Side-chain replacements in an antibody Fv against a PTS IIA subunit

The target was subunit IIA of a PTS lactose/cellobiose transporter from Gammaproteobacteria: MDISLEDIVTELVVNGGFAKSKSIMAIQCAKKGLFSDADACIKEANEALLKAHQFQTHLLHEEANGNHVSNVSLVIVHGQDHLMNAITSRDLAIEMIDMYKLIHSK

The starting binder was an antibody Fv with these heavy and light variable domains: VH: QVQLQESGPGLVKPSQTLSLTCTVSGYSKTSVQFWNWIRQHPGKGLEWIGYILYSGSTAYNPSLKSRVTISRDTSKNQFSLKLSSVTAADTAVYYCARLQVADDYWGQGTLVTVSS VL: DVVMTQSPLSLPVTLGQPASISCRSSQSLVTPNGFILVEWFQQRPGQSPRLLIYGASERDSGVPDRFSGSGSGTDFTLKISRVEAEDVGVYYCYQAARPPPTFGQGTKLEIK

Predicted complex (target, then binder):
């Protein structure tokens, strides 16, 4: 098992988890009408998701250099599941913030 | 705050190996970091040379890959560039940098001249 | 390799006027997940590059709001709404989405 691959997958899980947590916090802020705080949480979620993607791009560097990562494919799939869940959570949070803005504007 | 400082000889003779070290401070060791070398030829733009992760994993510019080695010494918070078989075309300002999305820091740069 | 092509390469601007810099990639930089690993750097005369914009459109901390970024796919733009004397320098777009990472040629912004 390549230690650097485990570190990369760990970063996918950690950054995905952080982004999901901030997306949920953004919804909670928007529910209270705290839209500046909600937007700040979404910005933090976006930064974490971009960092996670940068680690995925490193795996593409390994493949482009002929270093295939097939021996850890299940671990990589698990990291991707966390990342995809976090993306969905962020996208839904953005829509829910928009709904709360409409609710509070009446 | 992350700080990076390049060090090494400013003059290298053709066919020799250019060797530079970057000393890093002010960062947390709890996350994986992308430690880069970039160069800028006189009056020209930026060229990415390669990076190393804290784990030792590397990626290199394909145009330089046959001549480039990036390594790190975690006990000294340093990472290093070696570029072999240099020519006058390798004269440039060399930067070390942490190019981490949203969190980029550059060293001051050091001029390396390749001349006999 | 992804070629990042900037236009214009030289940009003389009158103080207080807007400036716009285009960066075009030779391949789409939109991933299936919608992430855009495109950044803009500013290099003032005699200084190291500094991050202005990440994720194509997000300002880095401490960057004045007169700087904005936009774009997706192959077309990315950096705009300065009102150019100030301190904005003189060279601006680089940068992609980290498709190996190897590459920079644009740079756009030199000058006050005329």
């Amino acid at each position: 098992m390549d230690i650097s691959l485990e570190d990369i997958v760990t970063e996918l899980v950690v950054n995905g988890g952080f982004a999901k947590s901030k997306s949920i916090m953004a919804i909670q802020c928007a529910k209270k009408g705290l839209f500046s705080d909600a937007d700040a949480c979404i910005k933090e979620a976006n930064e974490a998701l971009l960092k996670a993607h940068q680690f995925q791009t490193h795996l593409l560097h390994e493949e482009a250099n002929g270093n295939h990562v097939s021996n850890v494919s299940l671990v990589i799939v698990h990291g991707q599941d966390h990342l995809m869940n976090a993306i969905t959570s962020r996208d839904l949070a953005i829509e829910m913030i928009d709904m709360y803005k409409l609710i509070h504007s009446k | 705050q992350v700080q990076l400082q390049e060090s090494g000889p400013g003059l290298v003779k053709p066919s020799q190996t250019l060797s530079l070290t970057c000393t890093v401070s002010g960062y947390s060791k709890t996350s994986v970091q992308f430690w880069n070398w970039i160069r800028q030829h006189p009056g020209k733009g930026l060229e990415w040379i390669g990076y190393i992760l804290y784990s030792g994993s590397t990626a290199y510019n394909p145009s330089l890959k046959s001549r480039v080695t990036i390594s790190r010494d975690t006990s000294k918070n340093q990472f290093s560039l070696k570029l072999s078989s240099v020519t006058a075309a390798d004269t440039a300002v060399y930067y070390c940098a942490r190019l981490q999305v949203a969190d980029d820091y550059w060293g001051q740069g050091t001029l390396v001249t390749v001349s006999s | 390799d992804v070629v990042m092509t900037q236009s214009p390469l030289s940009l003389p601007v009158t103080l207080g006027q807007p400036a716009s810099i285009s960066c075009r990639s030779s391949q789409s930089l939109v991933t299936p997940n919608g992430f855009i690993l495109v950044e803009w750097f500013q290099q003032r005369p005699g200084q190291s590059p500094r991050l202005l914009i990440y994720g194509a459109s997000e300002r880095d901390s401490g960057v004045p709001d007169r700087f904005s970024g936009s774009g997706s796919g192959t077309d990315f733009t950096l705009k300065i709404s009102r150019v100030e004397a301190e904005d003189v320098g060279v601006y680089y777009c940068y992609q980290a989405a498709r190996p190897p990472p590459t920079f644009g040629q740079g756009t030199k912004l000058e006050i005329k």

Residues are numbered sequentially along each chain, without an antibody numbering scheme. Binder residues are marked heavy or light, and the others belong to the target. All structures and binding effects here were model predictions, and experiments might show something different.

The site was helical, centred on the target's stretch from Lys43 to Glu62. The heavy chain lay against Gln54, Phe55 and His58 and reached across to Ser4, Asp7 and Glu11. The light chain covered Leu49, Leu50, His53 and Ile87, with polar contacts to Lys43 and Glu47 and with its CDR-L3 near Thr57 and His61. Each candidate was compared with the parent sequence, meaning the best design up to that point.

Candidate 1. The predicted verdict on heavy S57D with light G55R was reduced binding. Heavy Ser57, in CDR-H2, had hydrogen-bonded to His58 and Glu62, while light Gly55, in CDR-L2, had only grazed Leu50. The candidate could not be placed on the target with confidence. An aspartate might have been repelled by Glu62, and an arginine might have crowded Leu50, but the two effects could not be separated.

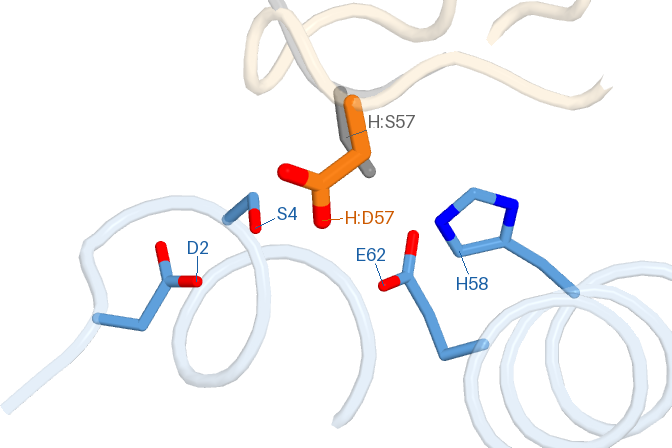
Heavy S57D is overlaid on the earlier pose near target Ser4, His58 and Glu62, with the old side chain gray, the new one orange and target residues blue. Each close-up shows one of several predicted models, with close polar atoms joined by dashes; the text counts only contacts that most of the models share.

Candidate 2. Versus the parent sequence, the heavy Y51T variant was probably the weaker binder. Heavy Tyr51, in CDR-H2, had hydrogen-bonded to His58 and rested against both His58 and His61. No reliable pose emerged with threonine. It retained a hydroxyl group, but presumably lacked the reach and flat aromatic surface that suited these histidines.

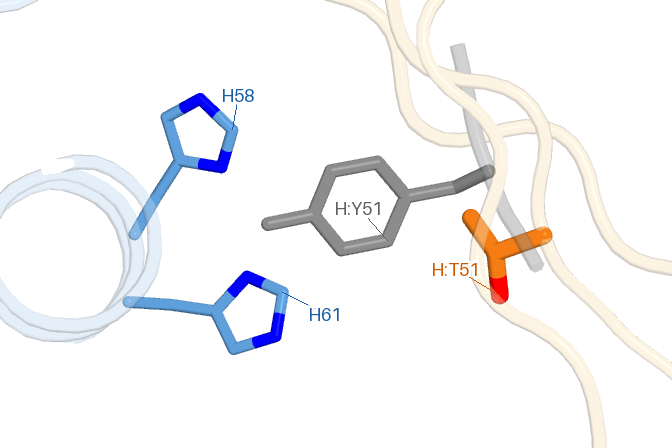
Heavy Y51T is shown with target His58 and His61.

Candidate 3. With light P100M in place, the expected result was no real change in binding. Light Pro100, in CDR-L3, had only brushed His61, and methionine found no lasting partner. Elsewhere, light Tyr54 stopped packing against Leu50. The position seemed too peripheral for a longer hydrophobic side chain to help, and the parent sequence was kept.

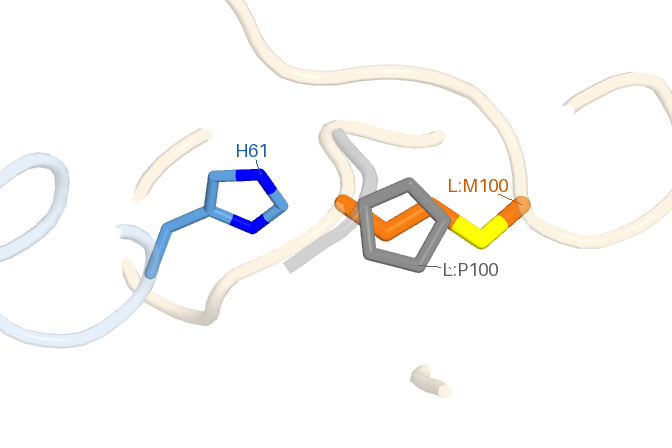
Light P100M is shown with target His61.

Candidate 4. Two replacements were made, heavy Y51S and heavy V101N, and the computed outcome for binding was a decline. Serine removed the ring that had met His58 and His61. Asparagine put a polar amide in CDR-H3, where heavy Val101 had lain against Leu50 and Gln54 and bonded to Gln54 through its backbone. The model gave no dependable pose. Losing the tyrosine might have been enough, as in candidate 2, so the effect of the asparagine remained unknown.

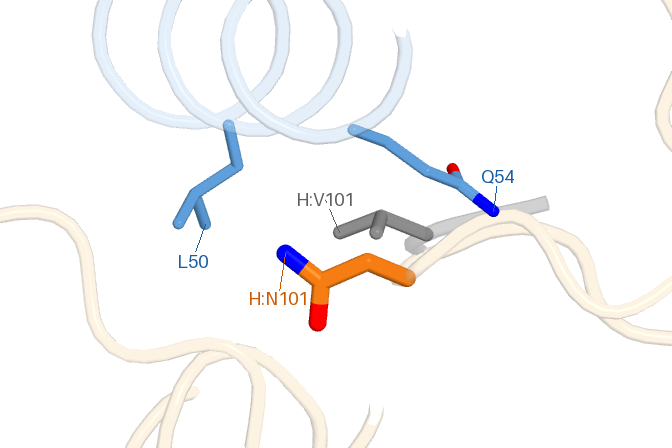
Heavy V101N is overlaid on the earlier pose beside target Leu50 and Gln54.

Candidate 5. The heavy S55N variant's engagement with the target was predicted to fade. Heavy Ser55, in CDR-H2, had sat against Ser4, near the target's amino terminus. With asparagine, the binding pose became uncertain. There may have been little room for a larger side chain, although no new contacts were available to confirm this.

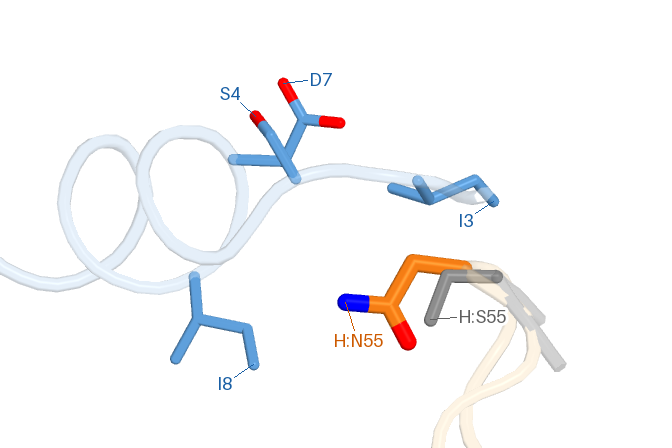
Heavy S55N is shown with target Ile3, Ser4, Asp7 and Ile8.

Candidate 6. For heavy V101T, modelled binding held about steady. Threonine, which is branched like valine and similar in size, kept the packing against Leu50 but lost both the packing and the backbone hydrogen bond with Gln54. Those Gln54 contacts were apparently dispensable at this position. The replacement was not carried forward.

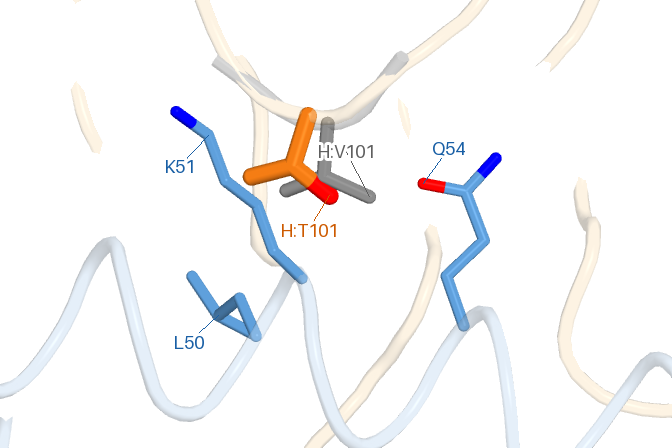
Heavy V101T is shown with target Leu50, Lys51 and Gln54.

Candidate 7. The verdict on light E58Y was essentially unchanged binding in the model. Light Glu58, in CDR-L2, had formed a salt bridge with Lys43, whereas tyrosine hydrogen-bonded to Asn46. Heavy Ser57 also traded its bond to His58 for one to Ser4. One polar contact seemed able to stand in for another at this edge of the site, and the parent sequence stayed.

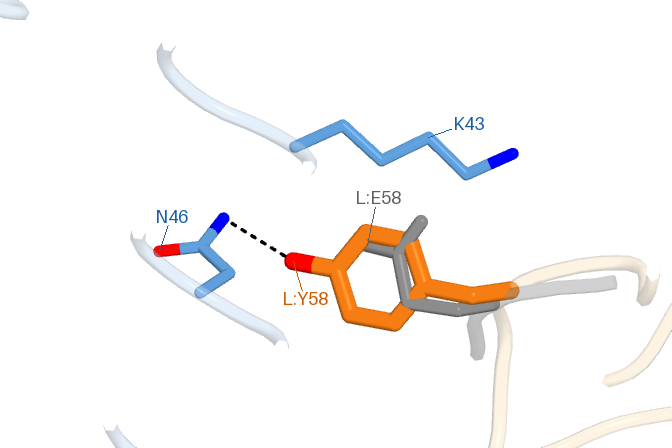
Light E58Y is shown with target Lys43 and Asn46.

Candidate 8. Versus the parent sequence, the light T31S variant was probably the stronger binder. Light Thr31, in CDR-L1, had pressed against His53, while serine, shorter by a methyl group, hardly reached it. No new contact accounted for the gain, though removing the methyl may have eased a tight fit. This candidate became the parent sequence.

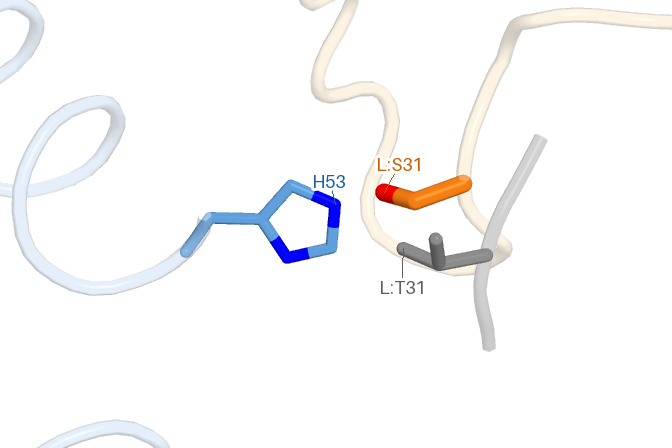
Light T31S is shown with target His53.

Candidate 9. When the binder took on light F35L, the predicted result was an improvement in binding. In CDR-L1, the leucine met the same residues as the phenylalanine had: Leu49, Leu50, His53 and Ile87. The contacts alone therefore did not explain the difference. A smaller, more flexible aliphatic group perhaps fitted this largely hydrophobic patch better than a rigid ring. The new parent sequence carried both light T31S and light F35L.

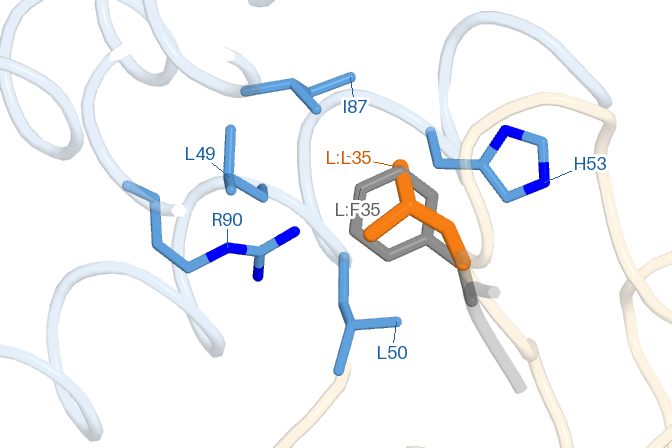
Light F35L is shown with target Leu49, Leu50, His53, Ile87 and Arg90.

Candidate 10. The replacement was heavy S55E, and the computed outcome for binding was a steep decline. Glutamate lay against Ile3 instead of Ser4. Heavy Ser57 lost its hydrogen bond to Glu62, and light Tyr54 lost its bond to Lys43. A negative charge near Asp2 and Asp7 may have been unwelcome, but neutral asparagine had also fared badly, making size the simpler shared explanation.

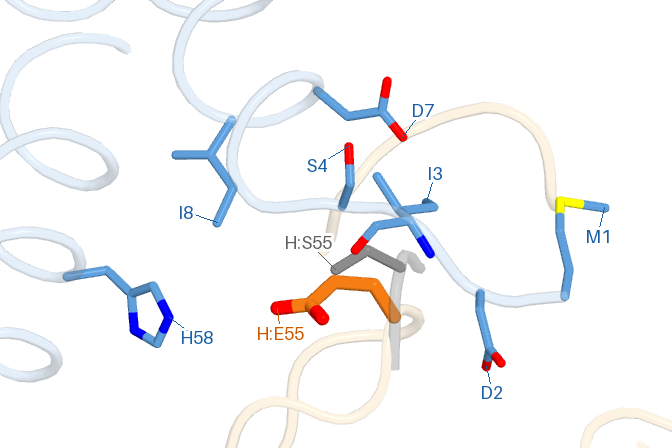
Heavy S55E is shown with target Met1 to Ser4, Asp7, Ile8 and His58.

Candidate 11. With heavy Y51H and light E58K, engagement with the target likely faded sharply in the model. Histidine preserved the tyrosine's hydrogen bond and packing with His58. Lysine made no stable contact, giving up the glutamate's salt bridge to Lys43 and a hydrogen bond to Asn46. Nearby, light Tyr54 let go of Lys43, heavy Ala102 of Glu47 and light Leu37 of Leu50, although heavy Val101 gained contact with Gln54. Since neutral tyrosine had been tolerated at light position 58, repulsion from Lys43 was a plausible cause, but the histidine could also have contributed.

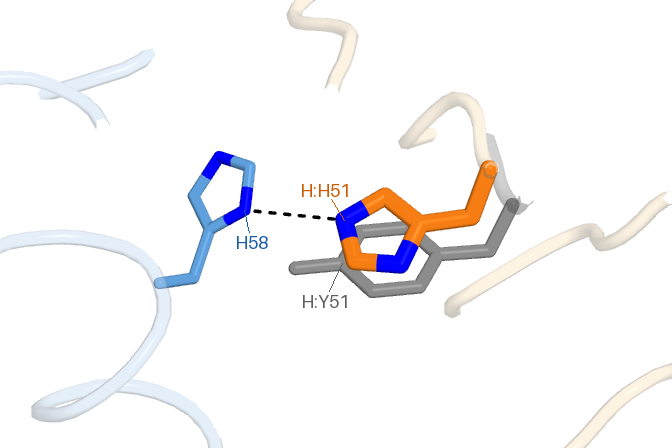
Heavy Y51H is shown with target His58.

Candidate 12. For light L37I with light A97P, predicted binding deteriorated greatly. In CDR-L1, isoleucine kept the leucine's contacts with Leu50 and His53 but not with Gln54. In CDR-L3, proline skimmed His53 and Thr57, where alanine had skimmed only Thr57. Light Tyr54 lost its bond to Lys43, and the salt bridge from light Glu58 gave way to simple packing. Both new residues restrict the backbone, so either might have shifted the light chain's fit.

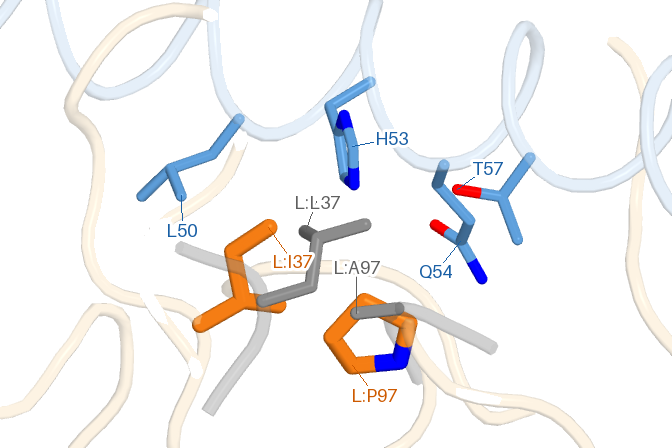
Light L37I and light A97P are shown with target Leu50, His53, Gln54 and Thr57.

Candidate 13. The predicted verdict on heavy S31F with light N33D was reduced binding. Heavy Ser31, in CDR-H1, had been marginally in touch with Glu11, and phenylalanine found no consistent partner. Light Asn33, in CDR-L1, had packed against Met84 and Ile87; aspartate kept only Ile87 and added a backbone hydrogen bond to Arg90. Light Leu35 exchanged His53 for Asn46, and the hydrogen bond and salt bridge to Lys43 both disappeared. The new bond apparently did not offset these losses, which could not be assigned to either replacement.

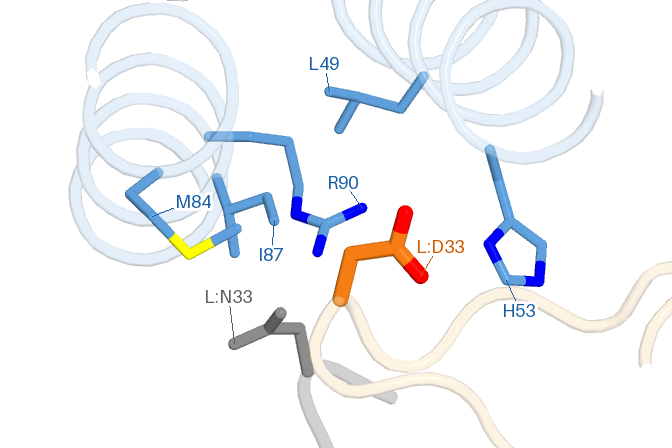
Light N33D is shown with target Leu49, His53, Met84, Ile87 and Arg90.

Candidate 14. Versus the parent sequence, the light L37Y variant was expected to be the weaker binder. Tyrosine packed against Gln54 and hydrogen-bonded to it, but abandoned the leucine's contacts with Leu50 and His53. Light Asn33 gained a backbone bond to Arg90, while light Tyr54 lost hold of Lys43 and Leu50. The larger ring seemed to have bought polar contacts at the expense of hydrophobic packing around Leu50.

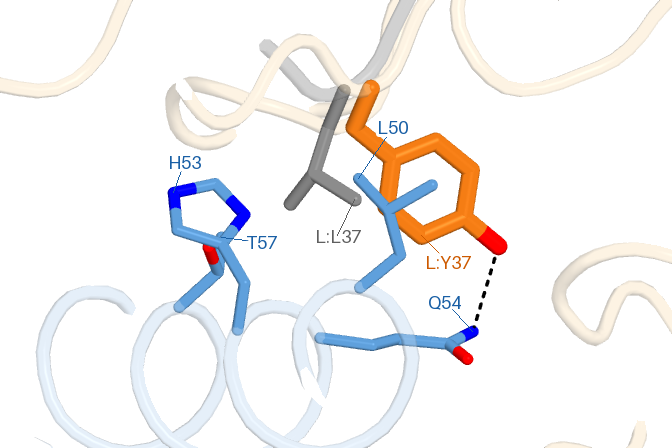
Light L37Y is shown with target Leu50, His53, Gln54 and Thr57.

Candidate 15. With heavy T58V and heavy Y60Q, the modelled result was no appreciable change in binding. Heavy Thr58 had grazed His58 and Glu62, and valine made no persistent contact. Heavy Tyr60 had lacked a partner, and glutamine only just reached His61. This end of CDR-H2 appeared to contribute little, and neither replacement was kept.

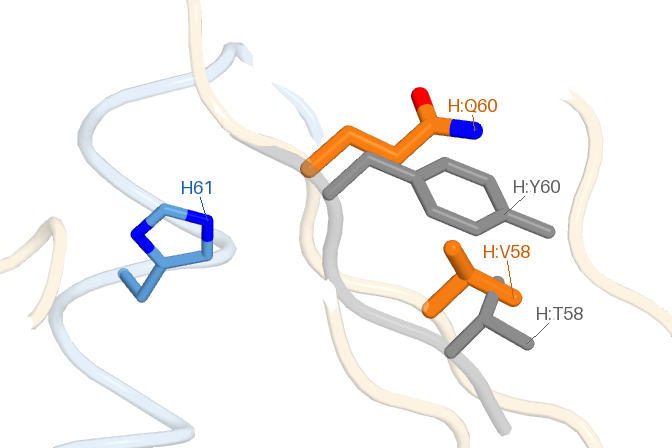
Heavy T58V and heavy Y60Q are shown with target His61.

Candidate 16. The replacements were heavy Y51I and light N33W, and the computed outcome for binding was a large decline. Isoleucine could not reproduce the tyrosine's hydrogen bond and scarcely met His58. Tryptophan kept the asparagine's contacts with Met84 and Ile87 and added a backbone bond to Arg90, while light Tyr54 again lost Lys43. The result was consistent with a need for heavy Tyr51, although the bulky tryptophan might have shared the blame.

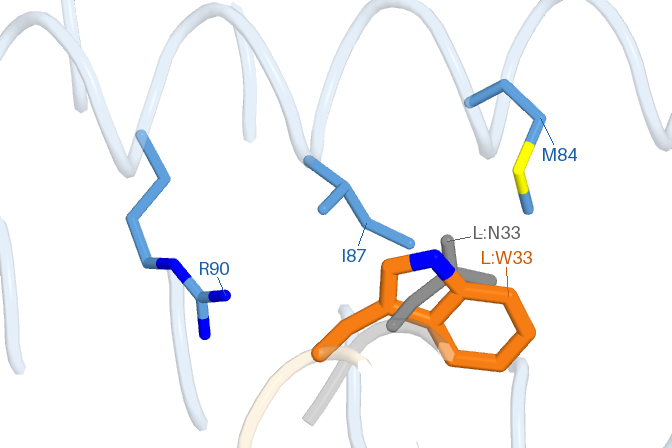
Light N33W is shown with target Met84, Ile87 and Arg90.

Candidate 17. The light S31H variant's engagement with the target was predicted to weaken. Histidine restored the packing against His53 that serine had largely given up, and heavy Val101 gained packing and a backbone bond with Gln54. More contact thus did not mean a better design. Serine had now outperformed both threonine and histidine, suggesting that the space beside His53 suited a small residue.

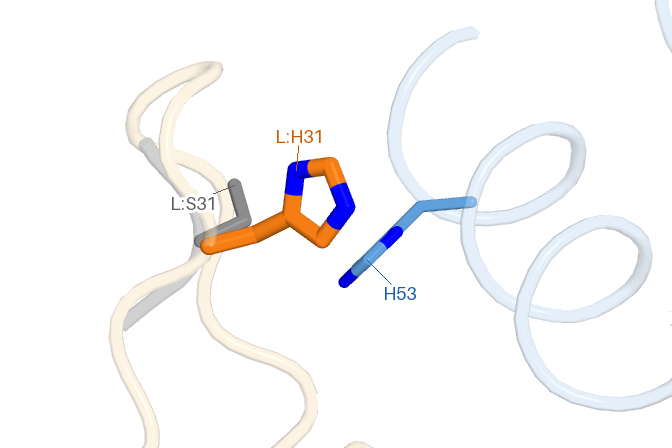
Light S31H is shown with target His53.

Candidate 18. For light A96F with light P99Y, predicted binding improved over the parent sequence. Both lay in CDR-L3. Light Ala96 had only brushed Thr57, whereas phenylalanine packed against Gln54. Light Pro99 had rested on His61, and tyrosine covered both Thr57 and His61. Light Leu37 meanwhile lost its contact with Gln54. The rings probably filled open space along the helix, though neither was tested alone, and both were carried forward.

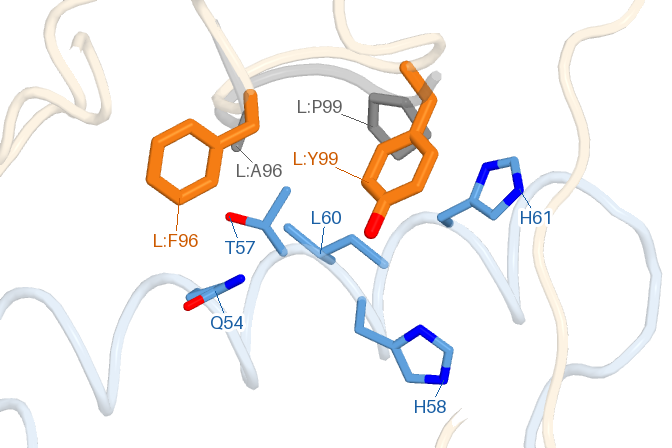
Light A96F and light P99Y are shown with target Gln54, Thr57, His58, Leu60 and His61.

Candidate 18 was the best design overall, with light T31S, F35L, A96F and P99Y and an unchanged heavy chain. It was predicted to bind far better than the starting Fv, with moderate confidence in the modelled interface.

Its sequence was: VH: QVQLQESGPGLVKPSQTLSLTCTVSGYSKTSVQFWNWIRQHPGKGLEWIGYILYSGSTAYNPSLKSRVTISRDTSKNQFSLKLSSVTAADTAVYYCARLQVADDYWGQGTLVTVSS VL: DVVMTQSPLSLPVTLGQPASISCRSSQSLVSPNGLILVEWFQQRPGQSPRLLIYGASERDSGVPDRFSGSGSGTDFTLKISRVEAEDVGVYYCYQFARYPPTFGQGTKLEIK

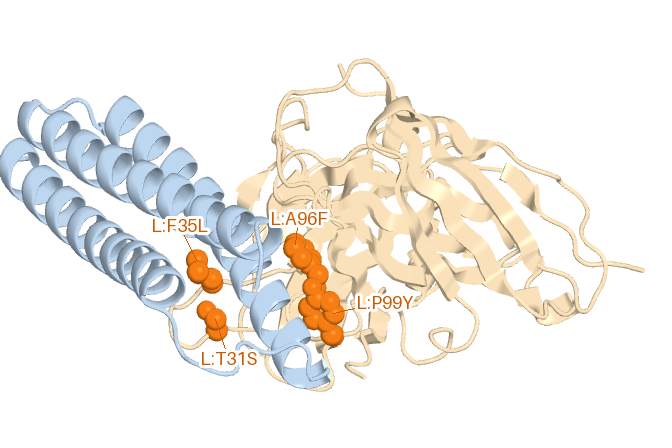
The final complex is shown with the target pale blue, the binder pale orange and the side chains that differ from the start as orange spheres.

On the heavy chain, the predictions favored Tyr51 against His58, a small serine at position 55 beside Ser4, and retaining Ser57 for hydrogen bonds to His58 and Glu62. Position 101 accepted valine or threonine against Leu50. Heavy Val32 and Phe34 packed around Phe55 in both the starting and final designs but were never varied.

On the light chain, the predictions favored a small residue at position 31 beside His53, leucine at 35 on the patch formed by Leu49, Leu50 and Ile87, and leucine at 37. Aromatic rings at 96 and 99 were favored as a pair along Gln54, Thr57 and His61. Light Tyr54 and Glu58 held the Lys43 edge, and the loss of the tyrosine's bond to Lys43 repeatedly accompanied weaker predicted binding.

The predictions argued against replacing heavy Tyr51 or enlarging heavy Ser55, light Ser31 or light Leu37. On the less certain evidence of paired replacements, they also argued against placing like charges beside Glu62 or Lys43. Overall, they favored side chains sized to the available space, since an added hydrogen bond or contact often came with losses elsewhere.